Engineer: The target is an Oscillospiraceae protein containing an MgtE magnesium transporter intracellular domain: MDENTKRMMEQLKADPAALRQLMQSRDGQALMQALTRPDNGAGLQRAMQSAMHGDMNVMAELVGRVAQSPEGAALMERVSQRLQK

The starting minibinder is: MSKKEELDYYLQKFLVGVAIVYGAVVMKAKKYGGEKAEEYKERAFEIMKDAIKRVADAPEEGKLEEIFEAFKEFTKKMMALINEILKAYEEANS

Predicted structure:
Amino acid sequence: MDENTKRMMEQLKADPAALRQLMQSRDGQALMQALTRPDNGAGLQRAMQSAMHGDMNVMAELVGRVAQSPEGAALMERVSQRLQK
Amino acid sequence: MSKKEELDYYLQKFLVGVAIVYGAVVMKAKKYGGEKAEEYKERAFEIMKDAIKRVADAPEEGKLEEIFEAFKEFTKKMMALINEILKAYEEANS
């Protein structure tokens, strides 16, 4: 393994590969759209702003509604499988 | 992409990523948590809260690095919680 490959592997360990992989995945993008679609993102924007000010309840409620839909539940089930050993 | 644009991009992705993972863990807690389902959901909520607060409280200098570290620790904690839920479920079904 050459030095450039080794350096890149060390950078990947320090980089949030899990975040990038999730948000670039089809499931992550579909969930982003599910969180956005009902009101062109207004609810998601409120949830993010509230969370940054210490109120996670708006985000938890938004996520819970998406998870109750058949499409959202299926997408979240696939995400949970990525989190298992 | 400017530094400010890069920070805004990753902050959005972080918040959505945390929310998505939180939702996934809550679903596992509901499906496999049994009598402890509400306790698991509360723990998942606190893990999400702590991760977001860590980033929100970080100074703008270094906040991008904090986003990456916070998501890494958040993911580690959520993986541990899911494994705990599933292990307890499997033991209850033995």

What is the site like?

Analyst: It is mostly helical and rich in methionine and leucine. The binder's first helix lies along it, flanked by the other two. All structures and binding effects here are predicted, not measured.

Engineer: Is binding preserved, improved or reduced with tryptophan in place of the binder's Tyr10 and arginine in place of Lys30?

Analyst: Greatly improved, in the prediction, making this the baseline. Tyr10 only grazes target Arg20, whereas the larger tryptophan rests against both Leu19 and Arg20, plausibly burying more surface. Position 30 makes no steady contact either way, though the mutations aren't separated.

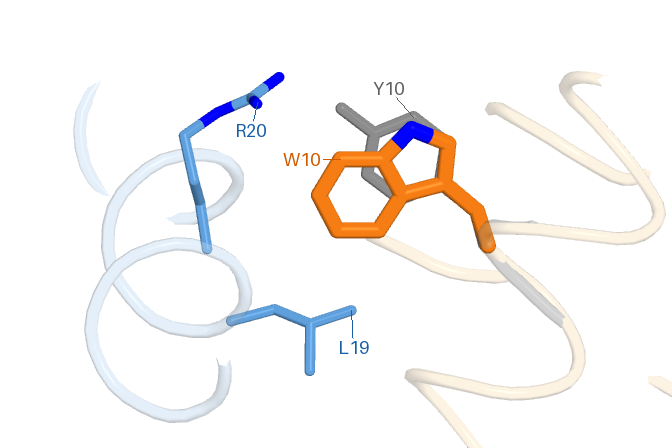
Tryptophan (orange) in place of Tyr10 (gray), beside target Leu19 and Arg20 (blue). Each close-up shows one of several predicted models, with close polar atoms joined by dashes; the text counts only contacts that most of the models share.

Engineer: Does methionine in place of Ala24, with glutamate for Lys28 and histidine for Phe45, reduce binding?

Analyst: Yes, predicted binding drops sharply. The pose shifts and all three positions lose their contacts. Glutamate gives up Lys28's salt bridge to target Glu77 and may repel it.

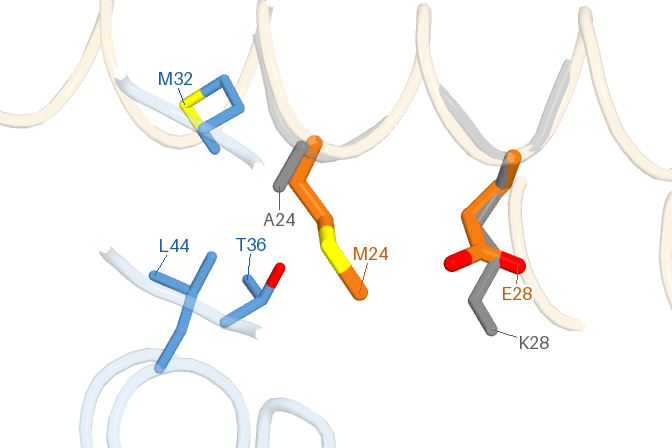
Methionine for Ala24 and glutamate for Lys28, overlaid in the new pose near target Met32, Thr36 and Leu44.

Engineer: Does lysine in place of Tyr9, with tyrosine for Trp10, outperform the baseline?

Analyst: No, it is predicted to underperform badly. Position 9 makes no steady contact either way, but position 10 leaves target Leu19 and Arg20 as the pose shifts, suggesting the larger ring helps seat the helix.

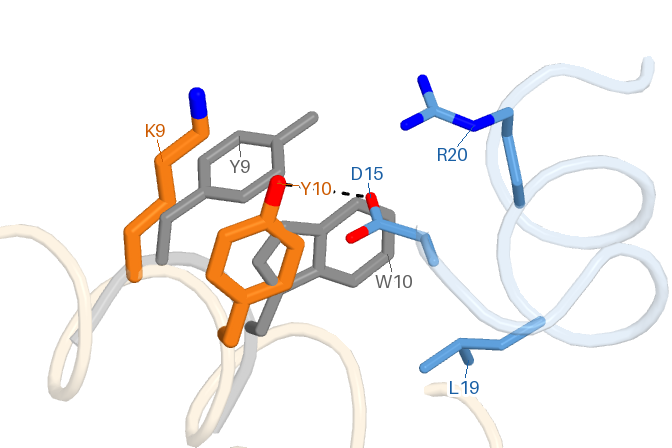
Lysine for Tyr9 and tyrosine for Trp10, near target Leu19 and Arg20.

Engineer: Tighter or looser with glutamate in place of Gln12, glutamine for Val16 and valine for Ala24?

Analyst: Tighter, as modelled, and all three carry forward. Val24 brings more nonpolar bulk to the same target residues, Met76, Val79 and Ser80. Gln16 keeps target Met23 and Met32 but loses Leu44, while Glu12 only brushes Gln45 and Met48. No single mutation can take the credit.

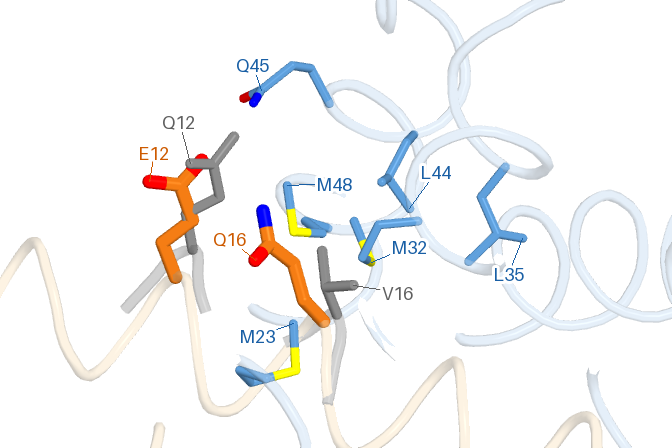
Glutamate for Gln12 and glutamine for Val16, near target Met23, Met32 and Met48.

Engineer: Does the binder stick better with methionine in place of Tyr22, glutamate for Ala56 and isoleucine for Phe71?

Analyst: No, the prediction is far worse, with no reliable placement to interpret. The step removes rings from target Ala60, Val63, Ala18 and Leu19 and adds a charge where alanine meets target Met52, any of which might hurt.

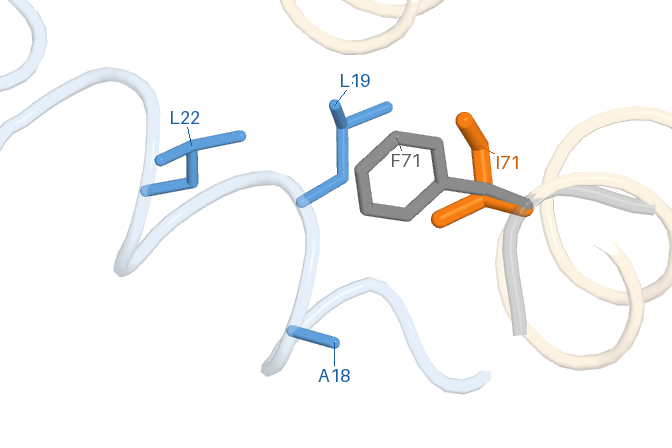
Isoleucine for Phe71, overlaid on the earlier pose beside target Ala18, Leu19 and Leu22.

Engineer: How does valine in place of Leu11, with methionine for Lys13 and phenylalanine for Met79, stack up?

Analyst: Behind the baseline in predicted binding. Val11 still reaches target Met52, but position 13 loses target Leu19, position 79 loses Gln84, and Trp10 leaves Pro16. Coverage appears thinner.

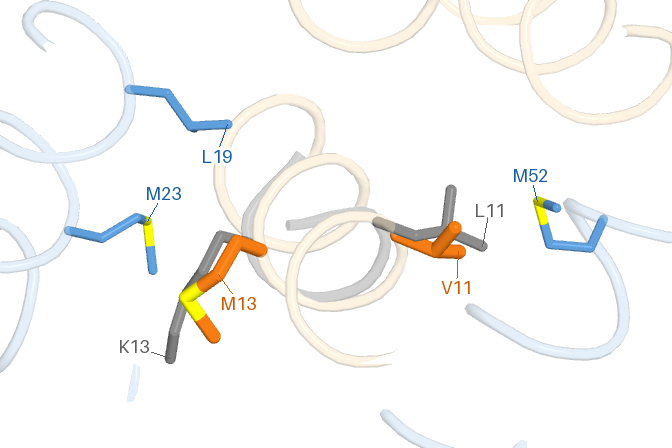
Valine for Leu11 and methionine for Lys13, near target Leu19, Met23 and Met52.

Engineer: Is binding preserved with asparagine in place of Glu12, isoleucine for Lys13 and valine for Gln16?

Analyst: It is much reduced in the model. Positions 13 and 16 keep their partners, yet the pose shifts, taking Trp10 off target Leu19 and Ile20 off target Leu22 and Gly28. Greasier side chains don't guarantee a better fit.

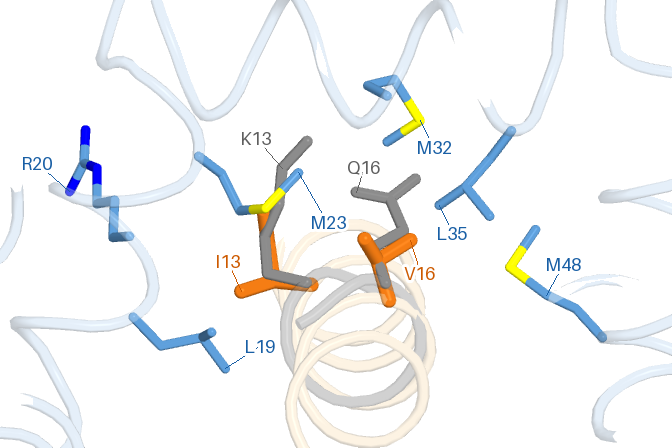
Isoleucine for Lys13 and valine for Gln16, near target Leu19, Met23 and Met32.

Engineer: Does glutamine in place of Gly23, with leucine for Met27 and serine for Met79, reduce binding?

Analyst: Yes, heavily, by prediction. The binder sits differently, with Gln23 hydrogen-bonding to the backbone of target Met23 and position 27 abandoning target Ala73, Met76 and Glu77. The original pose may leave little room at Gly23.

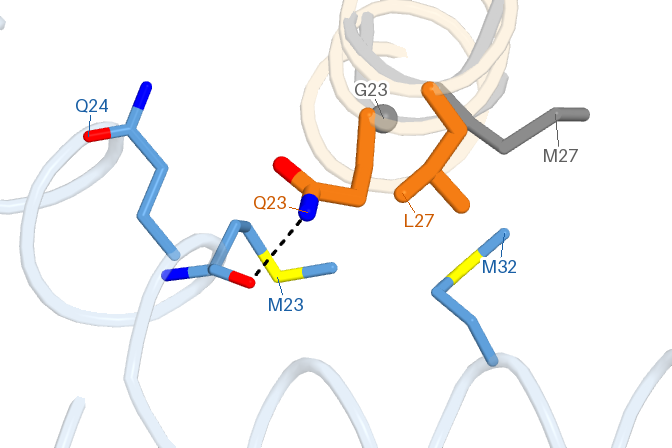
Glutamine for Gly23 and leucine for Met27, overlaid in the new pose near target Met23 and Met32.

Engineer: Does leucine in place of Phe45, with tryptophan for Phe71, outperform the baseline?

Analyst: No, they are predicted to perform alike, so the baseline stays. Leu45 keeps target Met56 but loses Asn57 and Ala60, while Trp71 holds target Leu19 and trades Ala18 for Leu22. Both remain hydrophobic, which may explain the tolerance.

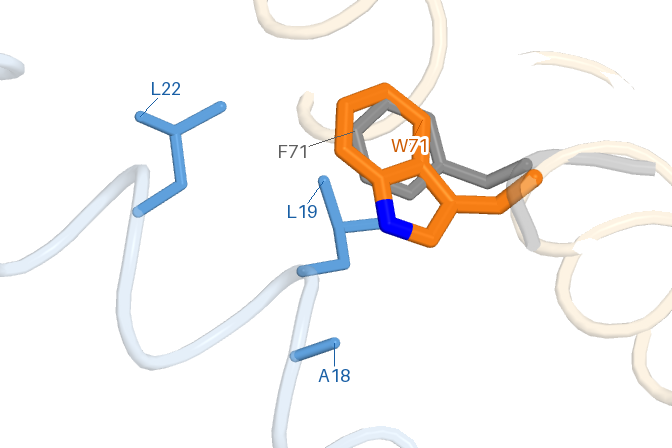
Tryptophan for Phe71, beside target Ala18, Leu19 and Leu22.

Engineer: Tighter or looser with serine in place of Trp10, glutamate for Gly23 and lysine for Phe68?

Analyst: Neither, really, in the model, and none is kept. Both rings' contacts around target Pro16 and Leu19 vanish, but the binder adopts another pose, where Glu23 meets target Met23 and Met32 and hydrogen-bonds to Gln29. That arrangement may compensate.

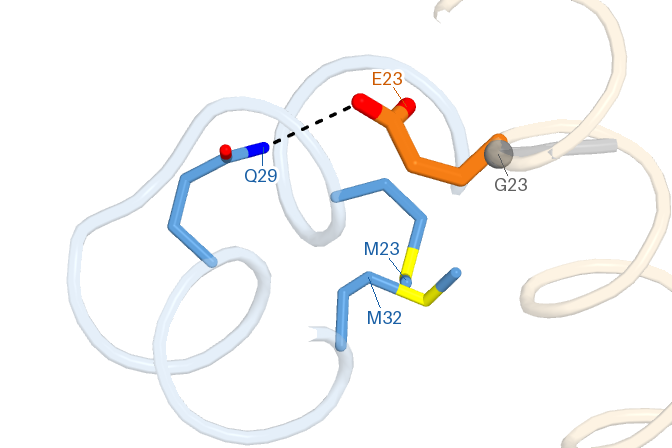
Glutamate for Gly23, overlaid in the new pose near target Met23, Gln29 and Met32.

Engineer: Does the binder stick better with arginine in place of Lys13, leucine for Ala19 and glutamate for Phe68?

Analyst: No, computed binding is much worse. The new leucine adds target Leu35 and Val63, but Arg13 loses target Leu19, and Glu68 retains only Pro16 from a patch spanning target Ala14, Asp15, Pro16 and Leu19. A charge probably covers it poorly.

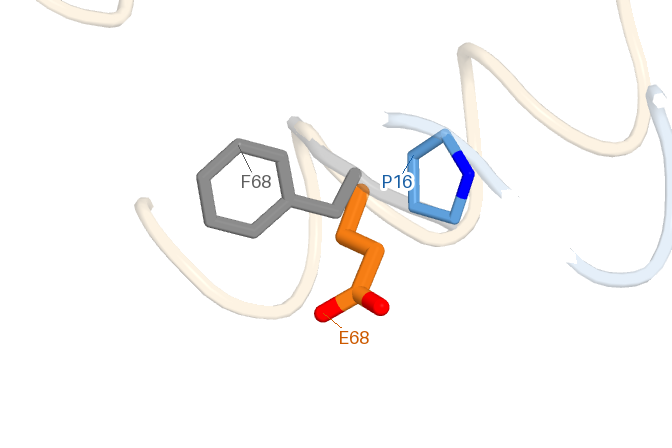
Glutamate for Phe68, overlaid in the new pose beside target Pro16.

Engineer: How does glycine in place of Leu11, with alanine for Val24, compare?

Analyst: Far behind, as predicted. Position 11 loses target Met52 and position 24 loses Met76, despite a new hydrogen bond from Glu12 to target Gln45. Glycine may also destabilize the helix.

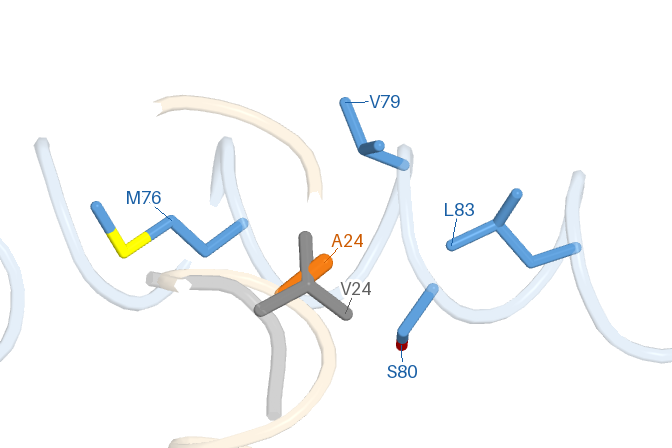
Alanine for Val24, beside target Met76, Val79 and Ser80.

Engineer: Is binding preserved, improved or reduced with lysine in place of Phe68 and leucine for Phe71?

Analyst: Strongly reduced, in the prediction. Lys68 finds no steady partner, Leu71 keeps only target Leu19, and the unchanged Trp10 loses target Pro16, Leu19 and Arg20. The three rings seem to work together in this pose.

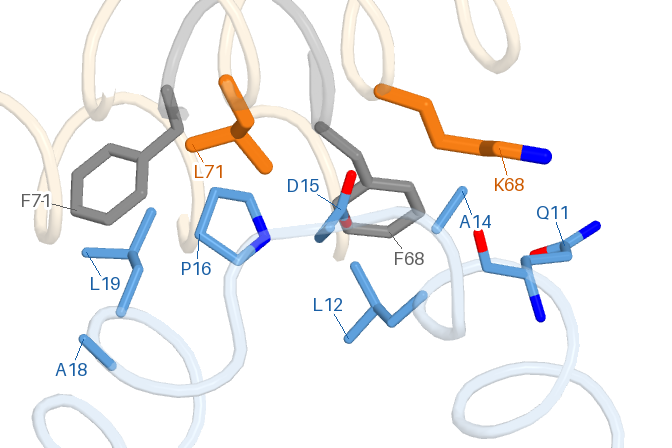
Lysine for Phe68 and leucine for Phe71, near target Asp15, Pro16 and Leu19.

Engineer: Does threonine in place of Gln16, with arginine for Met27 and lysine for Phe68, reduce binding?

Analyst: Yes, modelled binding falls. In a different pose, Thr16 moves to target Val63, Arg27 to target Met32, and Lys68 has no stable contact. These replacements apparently fail to cover the losses.

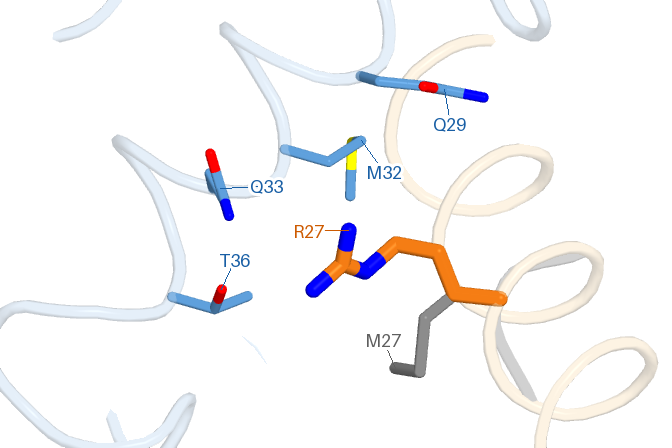
Arginine for Met27, overlaid in the new pose near target Gln29 and Met32.

Engineer: Does phenylalanine in place of Leu15, with isoleucine for Val21 and tyrosine for Glu69, outperform the baseline?

Analyst: No, it is expected to bind far worse. Phe15 adds target Ala51, but Ile52 loses target Met52, and position 21 swaps target Leu83 for Leu22. Tyr69 has no steady partner. Crowding is possible, but the contacts don't explain so large a drop.

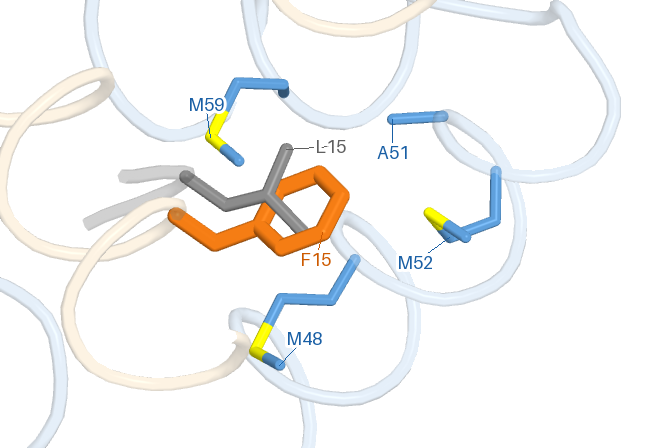
Phenylalanine for Leu15, beside target Met48, Ala51 and Met52.

Engineer: Tighter or looser with isoleucine in place of Val26, leucine for Ile47 and serine for Met78?

Analyst: Tighter, by prediction, giving a new baseline. Val26 merely skims target Ala67, while the longer isoleucine settles against both Val63 and Ala67. That is the likeliest contribution, though positions 47 and 78, which lack steady target contacts, could act indirectly.

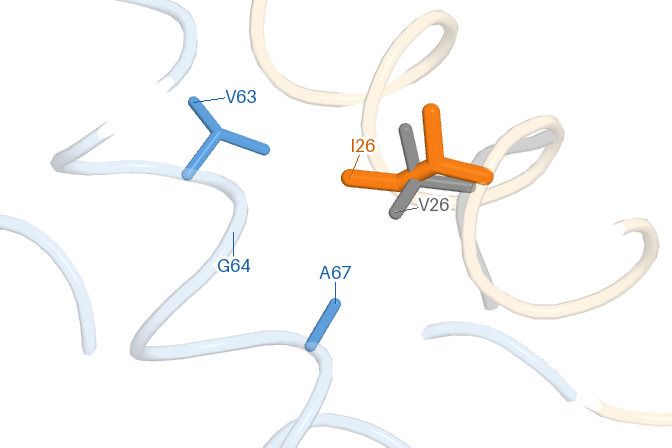
Isoleucine for Val26, beside target Val63, Gly64 and Ala67.

Engineer: Does the binder stick better with threonine in place of Ile20 and leucine for Phe71?

Analyst: No, predicted binding is far weaker, and the pose changes. Ile20 nestles among target Leu22, Met23, Gly28, Leu31 and Met32, a nonpolar pocket that probably suits threonine poorly. Leu71 also leaves the patch around target Leu19.

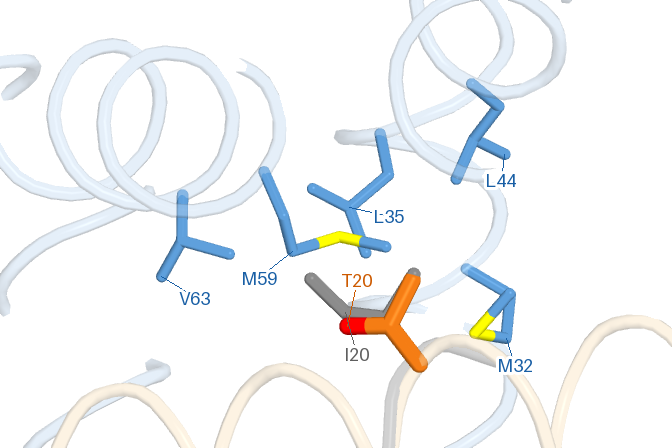
Threonine for Ile20, overlaid in the new pose near target Leu35 and Met59.

Engineer: Which design comes out best?

Analyst: The one carrying Trp10, Glu12, Gln16, Val24, Ile26, Arg30, Leu47 and Ser78. It has a confidently modelled interface and is predicted to bind far better than the start: MSKKEELDYWLEKFLQGVAIVYGVVIMKARKYGGEKAEEYKERAFELMKDAIKRVADAPEEGKLEEIFEAFKEFTKKSMALINEILKAYEEANS

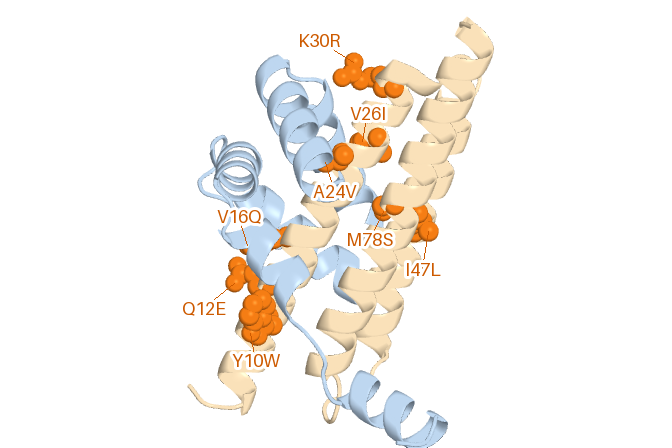
The final complex, target pale blue and binder pale orange, with changed side chains as orange spheres.

Engineer: What does this target want from a binder?

Analyst: The predictions favor well-fitted hydrophobic side chains along the first helix: Leu11 and Leu15 at target Met52, Ile20 in the pocket by target Leu22 and Met32, Tyr22 and Ile26 at target Val63, and Val24 and Met27 at target Met76. Lys28 supplies a salt bridge to target Glu77, and position 45 offers a hydrophobe to target Met56. In this pose, aromatics at 10, 68 and 71 cover the region around target Leu19, while Lys13 and Gln16 show that long polar side chains can also pack.

The predictions generally disfavor shrinking or charging the hydrophobic anchors, enlarging Gly23, which accompanies a changed pose both times, and adding bulk indiscriminately. Because the mutations come in groups, each single-position preference remains an inference.